The target is a transcriptional regulator of the XRE family from Clostridia, or possibly a single domain of one. Its binding site joins a largely hydrophobic group of helical side chains to more polar loops and the N-terminus of the chain. The binder is a helical miniprotein of 93 residues. All structures and binding outcomes described here are computed predictions, not measurements.

Target sequence: MSIGANTRRLRIEAGLTQATLATQIGIGTSMLCQIERGTKTLTLPLAAEVARVLDCSIYDLLDEEVSKCKTA

Starting binder sequence: SDGETEEEREDAERVKRRVDRRIQAFARLAIRNLESDATDRLIRMGRRLQRDLRRELRSVRSRRARRRLRRMVDDIMDDNIRFLQEILRRQRQ

The target's helices contribute I3, N6, L44, P45, A48, I58, Y59 and L62 to the site, and its loops contribute M1, S2, G38 to T41, T43 and E64. The binder meets this surface mainly with its first and third helices. Every substitution is made in the binder, and each variant is built from and compared with the current lead, which at first is the starting design.

The first variant is Q24→V + I31→M, both in helix 1. Q24 rests against the target's S2 and I3, while I31 lies among its L44, I58, Y59 and L62. In the presence of this pair, predicted binding is greatly diminished. V24 only grazes target I3 and T41, and M31 loses Y59. The binder's R28 gains a salt bridge to target E64 but gives up its hydrogen bond to the M1 backbone. Both new side chains seem to fit less closely, and either could be responsible.

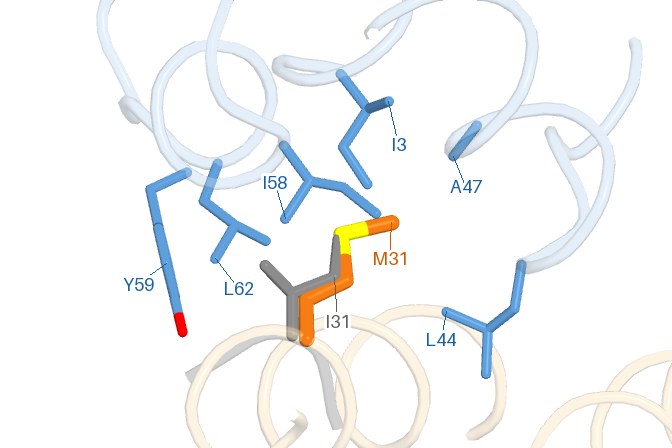
I31→M near target L44, I58, Y59 and L62, with the old side chain gray, the new one orange and the target's residues blue. Throughout, dashed lines are the polar contacts of just the one model drawn; the text follows the consensus of the predictions, so the two can differ.

I31→L moves a single methyl branch within that same hydrophobic cluster. If this substitution is made, the binder is expected to bind much more weakly. L31 still touches target L44, I58 and L62 but misses Y59, and the binder's R28 leaves target I3. Since leucine and isoleucine are isomers, the site appears to select for shape as well as hydrophobicity.

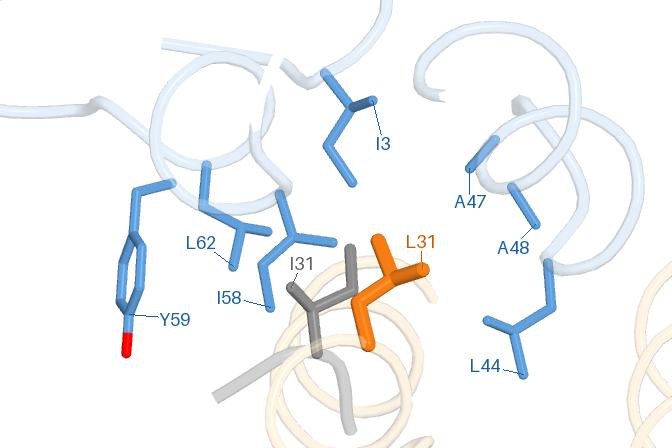
I31→L among target I3, L44, I58, Y59 and L62.

R28→M + A30→M alters two more positions in helix 1. R28 hydrogen-bonds to the target backbone at M1 and L62 and lies along I3 and L62, while A30 touches target L44. This form is predicted to perform far worse than the current lead. No reliable bound arrangement emerges, so the cause is uncertain. Methionine cannot reproduce arginine's hydrogen bonds, and it may also be too large for position 30.

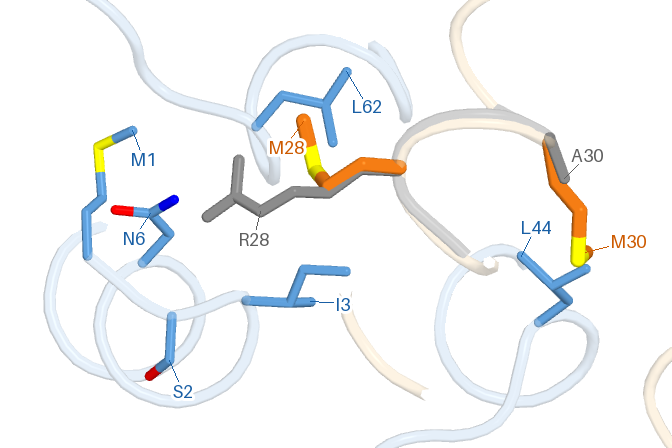
R28→M + A30→M, overlaid on the current lead's pose beside target M1, I3, L44 and L62.

D20→G + I31→L removes a side chain that hydrogen-bonds to target T41 and again reshapes the residue facing L44, I58, Y59 and L62. With both present, modelled binding falls sharply, and the binder cannot be placed with confidence. Glycine tends to destabilize helices, but I31→L is already costly alone, so the part played by G20 is unknown.

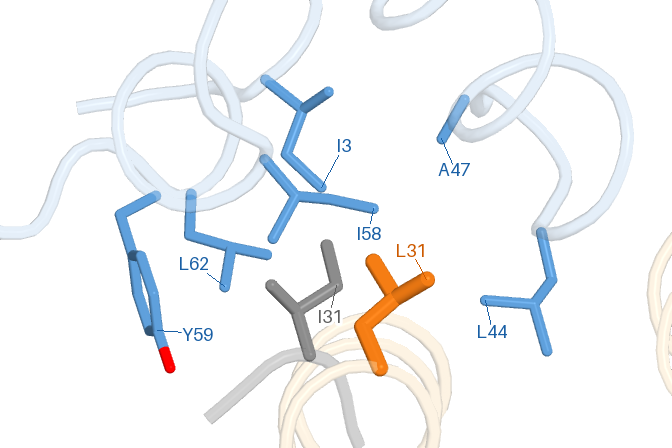
I31→L beside target L44, I58, Y59 and L62.

D20→Q + N80→D takes a negative charge from helix 1 and adds one to helix 3. D20 bonds to target T41, and N80 touches target L44 and hydrogen-bonds to its backbone. If both substitutions are made, the binder is predicted to bind better, and this variant becomes the current lead. Q20 reaches the backbone of target T39, and D80 keeps the asparagine's contacts, although the binder's A30 parts from L44. Target L44 begins a helix, where exposed backbone NH groups make good partners for a carboxylate. That may favor D80, though the gain belongs to the pair.

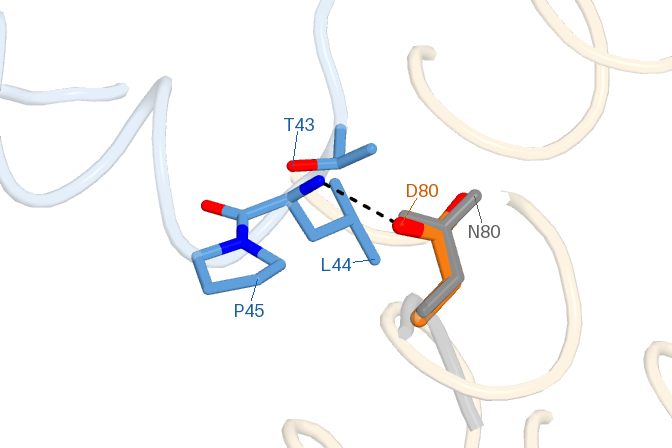
N80→D next to target T43, L44 and P45.

Q20→E + Q24→R places charges on the glutamine bonded to the target's T39 backbone and the glutamine lying against its S2 and I3. The computed performance of this form is well below that of the current lead. E20 bonds to T41 instead of T39, and R24 keeps I3 but loses S2. A new hydrogen bond from the binder's I31 backbone to target Y59 does not compensate. Target I3 also begins a helix, whose partial positive charge could disfavor arginine nearby.

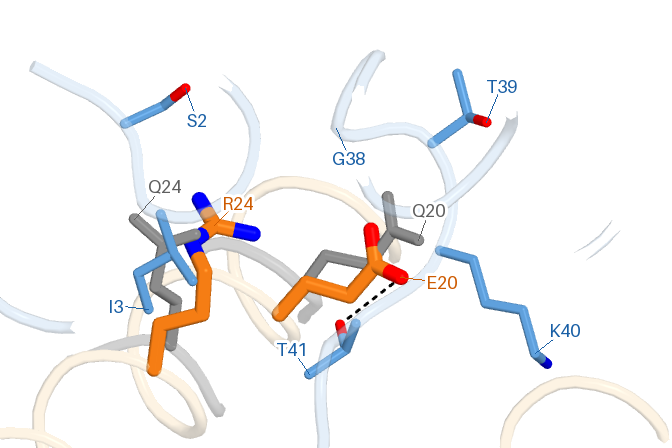
Q20→E + Q24→R with target S2, I3, T39, K40 and T41.

I31→L + L84→Y changes two residues that both touch target L44, one from helix 1 and one from helix 3. In their presence, predicted binding is severely reduced, and no dependable pose is found. Tyrosine may crowd L44, but leucine at 31 could account for the loss by itself.

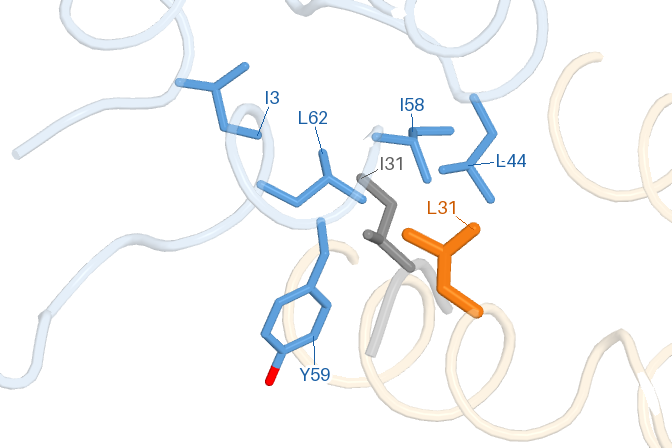
I31→L with target I3, L44, I58, Y59 and L62.

L29→A + D79→A shortens two side chains. L29 has no lasting contact with the target, whereas D79 sits against its T43 and P45. With these substitutions the binder is expected to bind better, and both are carried forward. A79 keeps the same neighbors, A29 stays out of contact, and the binder's E35 now touches target Y59. Alanine favors helix formation and avoids holding a charge against a proline ring, which offers a plausible explanation, although neither substitution is tested alone.

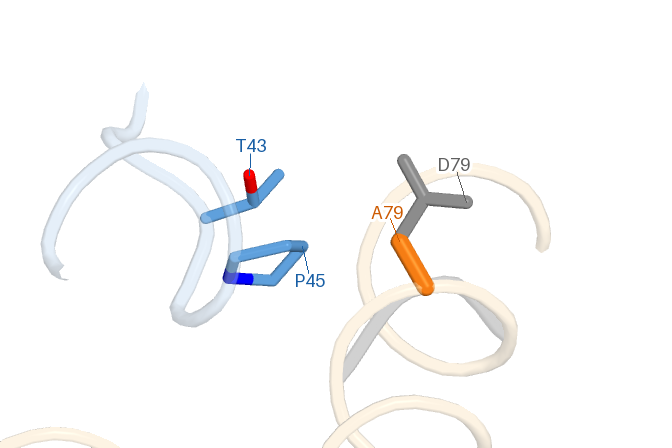
D79→A facing target T43 and P45.

I23→M + R28→F comes next. In the current lead, I23 only brushes target T41, while R28 bonds to the target's M1 backbone and contacts I3 and L62. This form is predicted to perform worse. M23 remains peripheral, and F28 preserves the nonpolar contacts without the hydrogen bond. The binder's Q24 also loses target I3. Hydrophobic contact alone seems an incomplete substitute for arginine, though M23 may contribute to the decline.

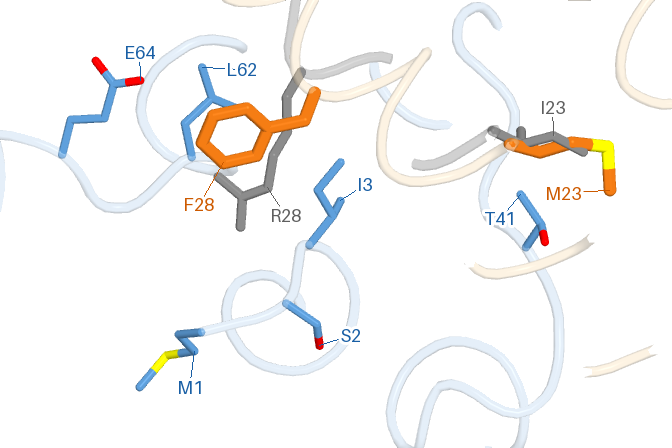
I23→M + R28→F near target M1, I3, T41 and L62.

Q24→E exchanges an amide for a carboxylate of nearly the same shape, beside target S2 and I3. In its presence, modelled binding is enhanced, and the variant becomes the current lead. E24 retains both contacts and adds a hydrogen bond to the I3 backbone. An acidic group probably suits the free NH groups at the start of this target helix. Neither valine nor arginine, tried here in earlier pairs, can accept such a bond.

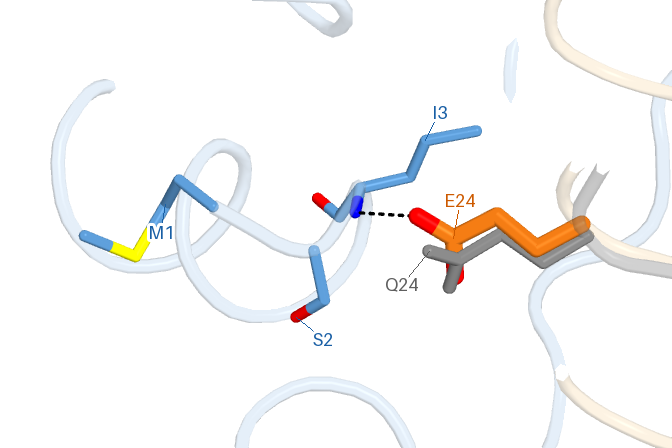
Q24→E beside target M1, S2 and I3.

R28→L + L34→W replaces the arginine, now bonded to the target backbone at both M1 and L62, and enlarges a loop residue that touches target I58. If both are made, the binder is predicted to bind far less well. L28 stays against target I3 and L62 but forms neither hydrogen bond, while W34 reaches L44 as well as I58. The lost polar anchoring may outweigh the added surface, or the tryptophan may itself fit poorly.

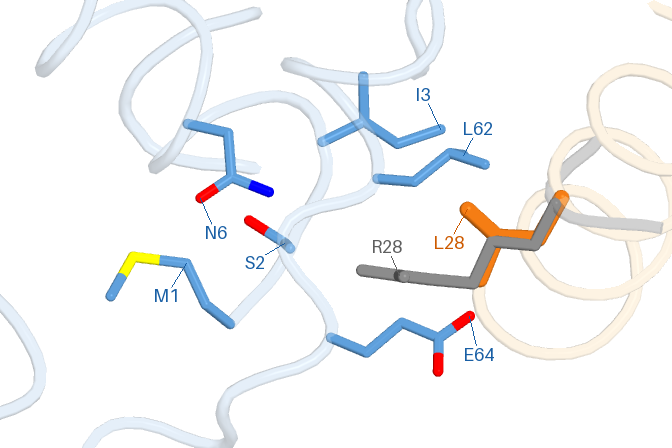
R28→L near target M1, I3, L62 and E64.

I31→M, now on its own, puts an unbranched chain in place of the isoleucine among target L44, I58, Y59 and L62. In prediction, this form performs worse than the current lead. M31 trades Y59 for target I3, and the binder's A79 separates from target P45. As with leucine, the lost Y59 contact suggests a poorer match in shape, and methionine's flexibility may add to the cost.

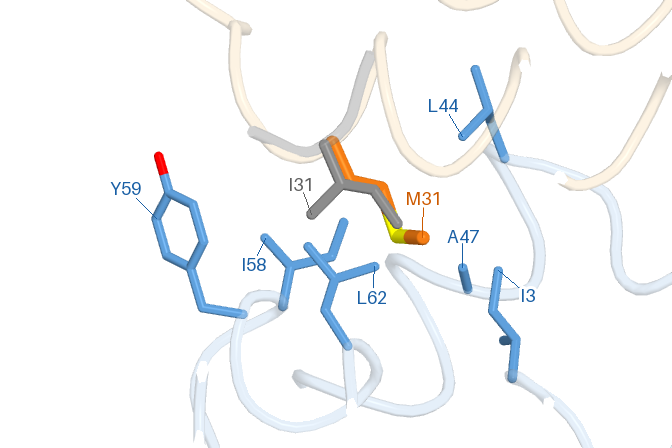
I31→M among target I3, L44, I58, Y59 and L62.

R28→Y + I31→M changes both the arginine bridging the target's M1 and L62 backbones and the neighboring isoleucine. Together they strongly diminish predicted binding. Y28 touches target I3 and L62 without the hydrogen bonds, and M31 again misses Y59. Farther away, the binder's K16 loses its bond to target T39, and A79 leaves P45. The decline exceeds that of I31→M alone in the same lead, which implicates the replacement of arginine.

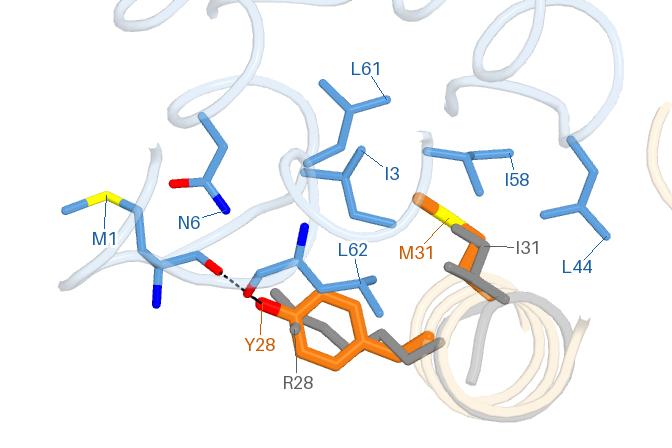
R28→Y + I31→M with target M1, I3, L44, I58 and L62.

I31→F + I76→K brings an aromatic ring to the hydrophobic cluster and a charge to helix 3, where I76 rests on target T41 and T43. If these are made, binding is expected to be much poorer. The complex has no well-defined pose from which to read a cause. The ring may be too bulky, and lysine may be hard to accommodate against the threonines.

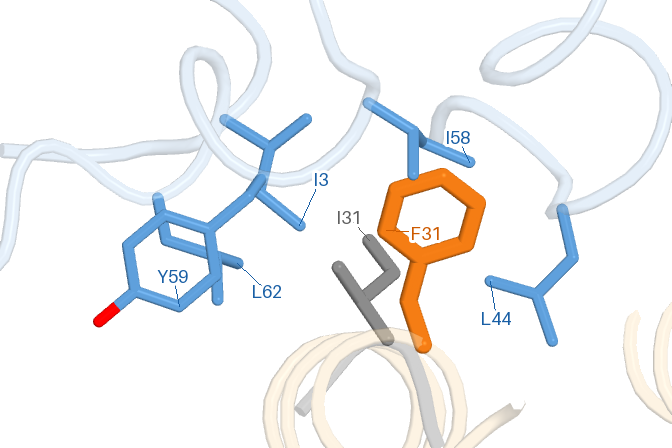
I31→F, overlaid on the current lead's pose near target L44, I58, Y59 and L62.

M77→L + Q91→R concerns two residues of helix 3 that make no persistent contact with the target. This form is predicted to perform on a par with the current lead, which is retained. Both new side chains stay off the interface, probably explaining the tolerance, and an added contact between the binder's R32 and target L62 brings no evident benefit.

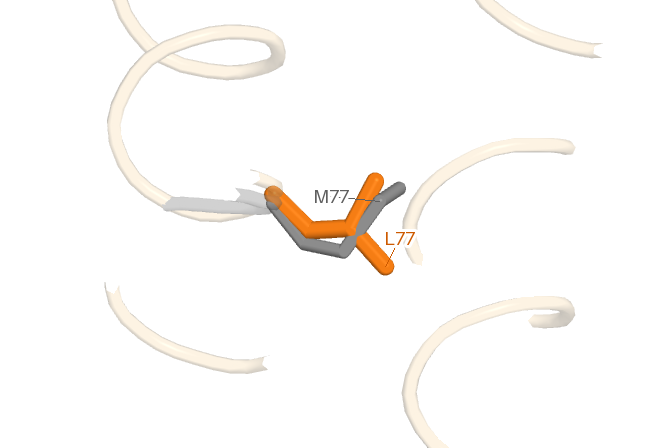
M77→L, with no target residue close enough to be drawn.

Q20→R + L84→V lengthens one side chain and shortens another. Q20 now hydrogen-bonds to both the T39 backbone and T41 of the target, and L84 touches its L44. In the presence of the pair, computed binding is diminished. R20 engages the target loop extensively, bonding to the G38 and K40 backbones and to T41. However, V84 scarcely reaches L44, the binder's K16 loses target T39, and its L34 loses I58. New bonds to the loop apparently do not repay the looser fit elsewhere.

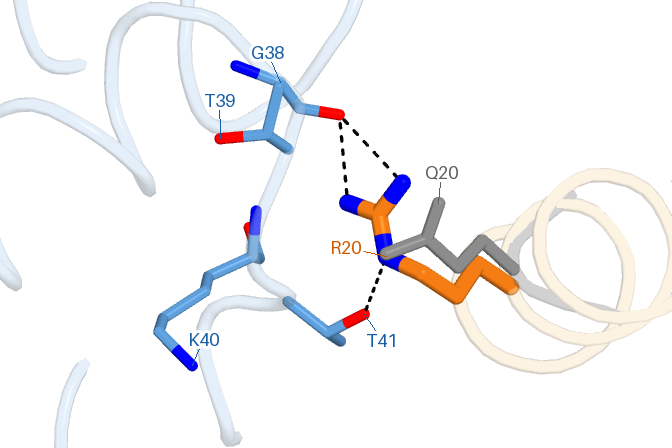
Q20→R along target G38, T39, K40 and T41.

K16→Q + D80→E alters two residues bonded to the target backbone, at T39 and L44 respectively. With both made, the binder is predicted to bind far more weakly. Q16 makes only glancing contact with T39. E80 keeps the L44 bond and also touches target T43, but the binder's A79 loses T43 and P45, and Q20 loses its bond to T41. Glutamate's extra methylene may push helix 3 away, although the loss of lysine could matter as well.

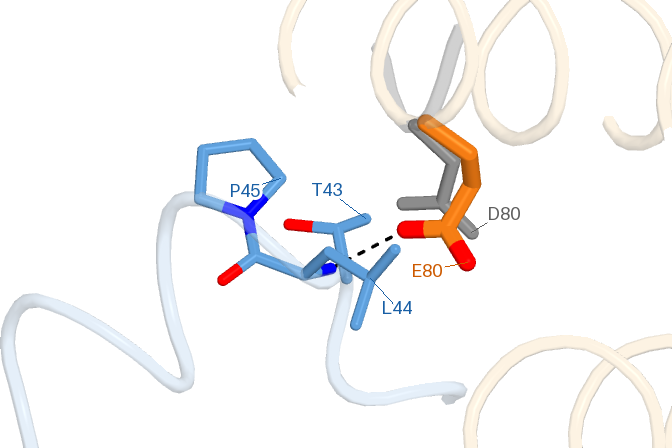
D80→E next to target T43, L44 and P45.

I23→T + R32→N replaces a residue in light contact with target T41 and one that forms a salt bridge with target E64. The predicted performance of this form is below that of the current lead. T23 hydrogen-bonds to T41 and the binder's A30 regains target L44, but K16 and Q20 lose their bonds to T39 and T41 respectively. N32 merely skims target Y59 and L62. The missing salt bridge may be the cost, or T23 may displace better partners from the loop.

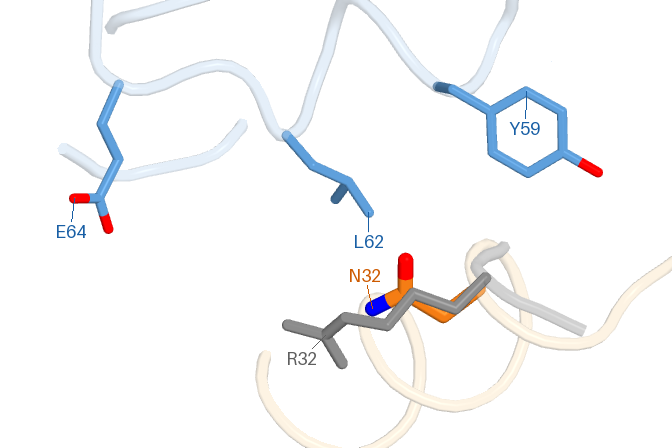
R32→N near target Y59, L62 and E64.

The best design overall is the lead carrying D20→Q + Q24→E + L29→A + D79→A + N80→D. It is predicted to bind far better than the starting design, and its interface is modelled with confidence.

Final binder sequence: SDGETEEEREDAERVKRRVQRRIEAFARAAIRNLESDATDRLIRMGRRLQRDLRRELRSVRSRRARRRLRRMVDDIMDADIRFLQEILRRQRQ

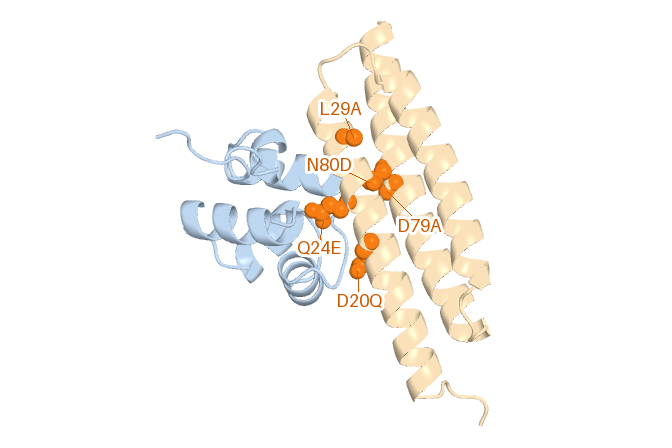
The whole final complex, with the target pale blue, the binder pale orange and the side chains that differ from the start shown as orange spheres.

The predictions favor a closely fitted hydrophobic center. Isoleucine at binder position 31 meets target L44, I58, Y59 and L62, while the binder's A27, F83 and L84 enclose L44 and its L34 covers I58. Along helix 3, the favored design sets I76 and a small, uncharged A79 against the target's stretch from T41 to P45.

Around this center, the predictions favor side chains that bond to the target's backbone: glutamate at 24 and aspartate at 80 for the helix starts at I3 and L44, arginine at 28 for M1 and L62, and lysine at 16 and glutamine at 20 for T39. Arginine at 32 pairs with target E64. The evidence is most direct for I31 and E24, since the other positions are changed only in pairs or not at all. The changes to avoid are reshaping I31, even conservatively, replacing R28 with a hydrophobic or aromatic residue, and gaining local contacts at the expense of the fit elsewhere.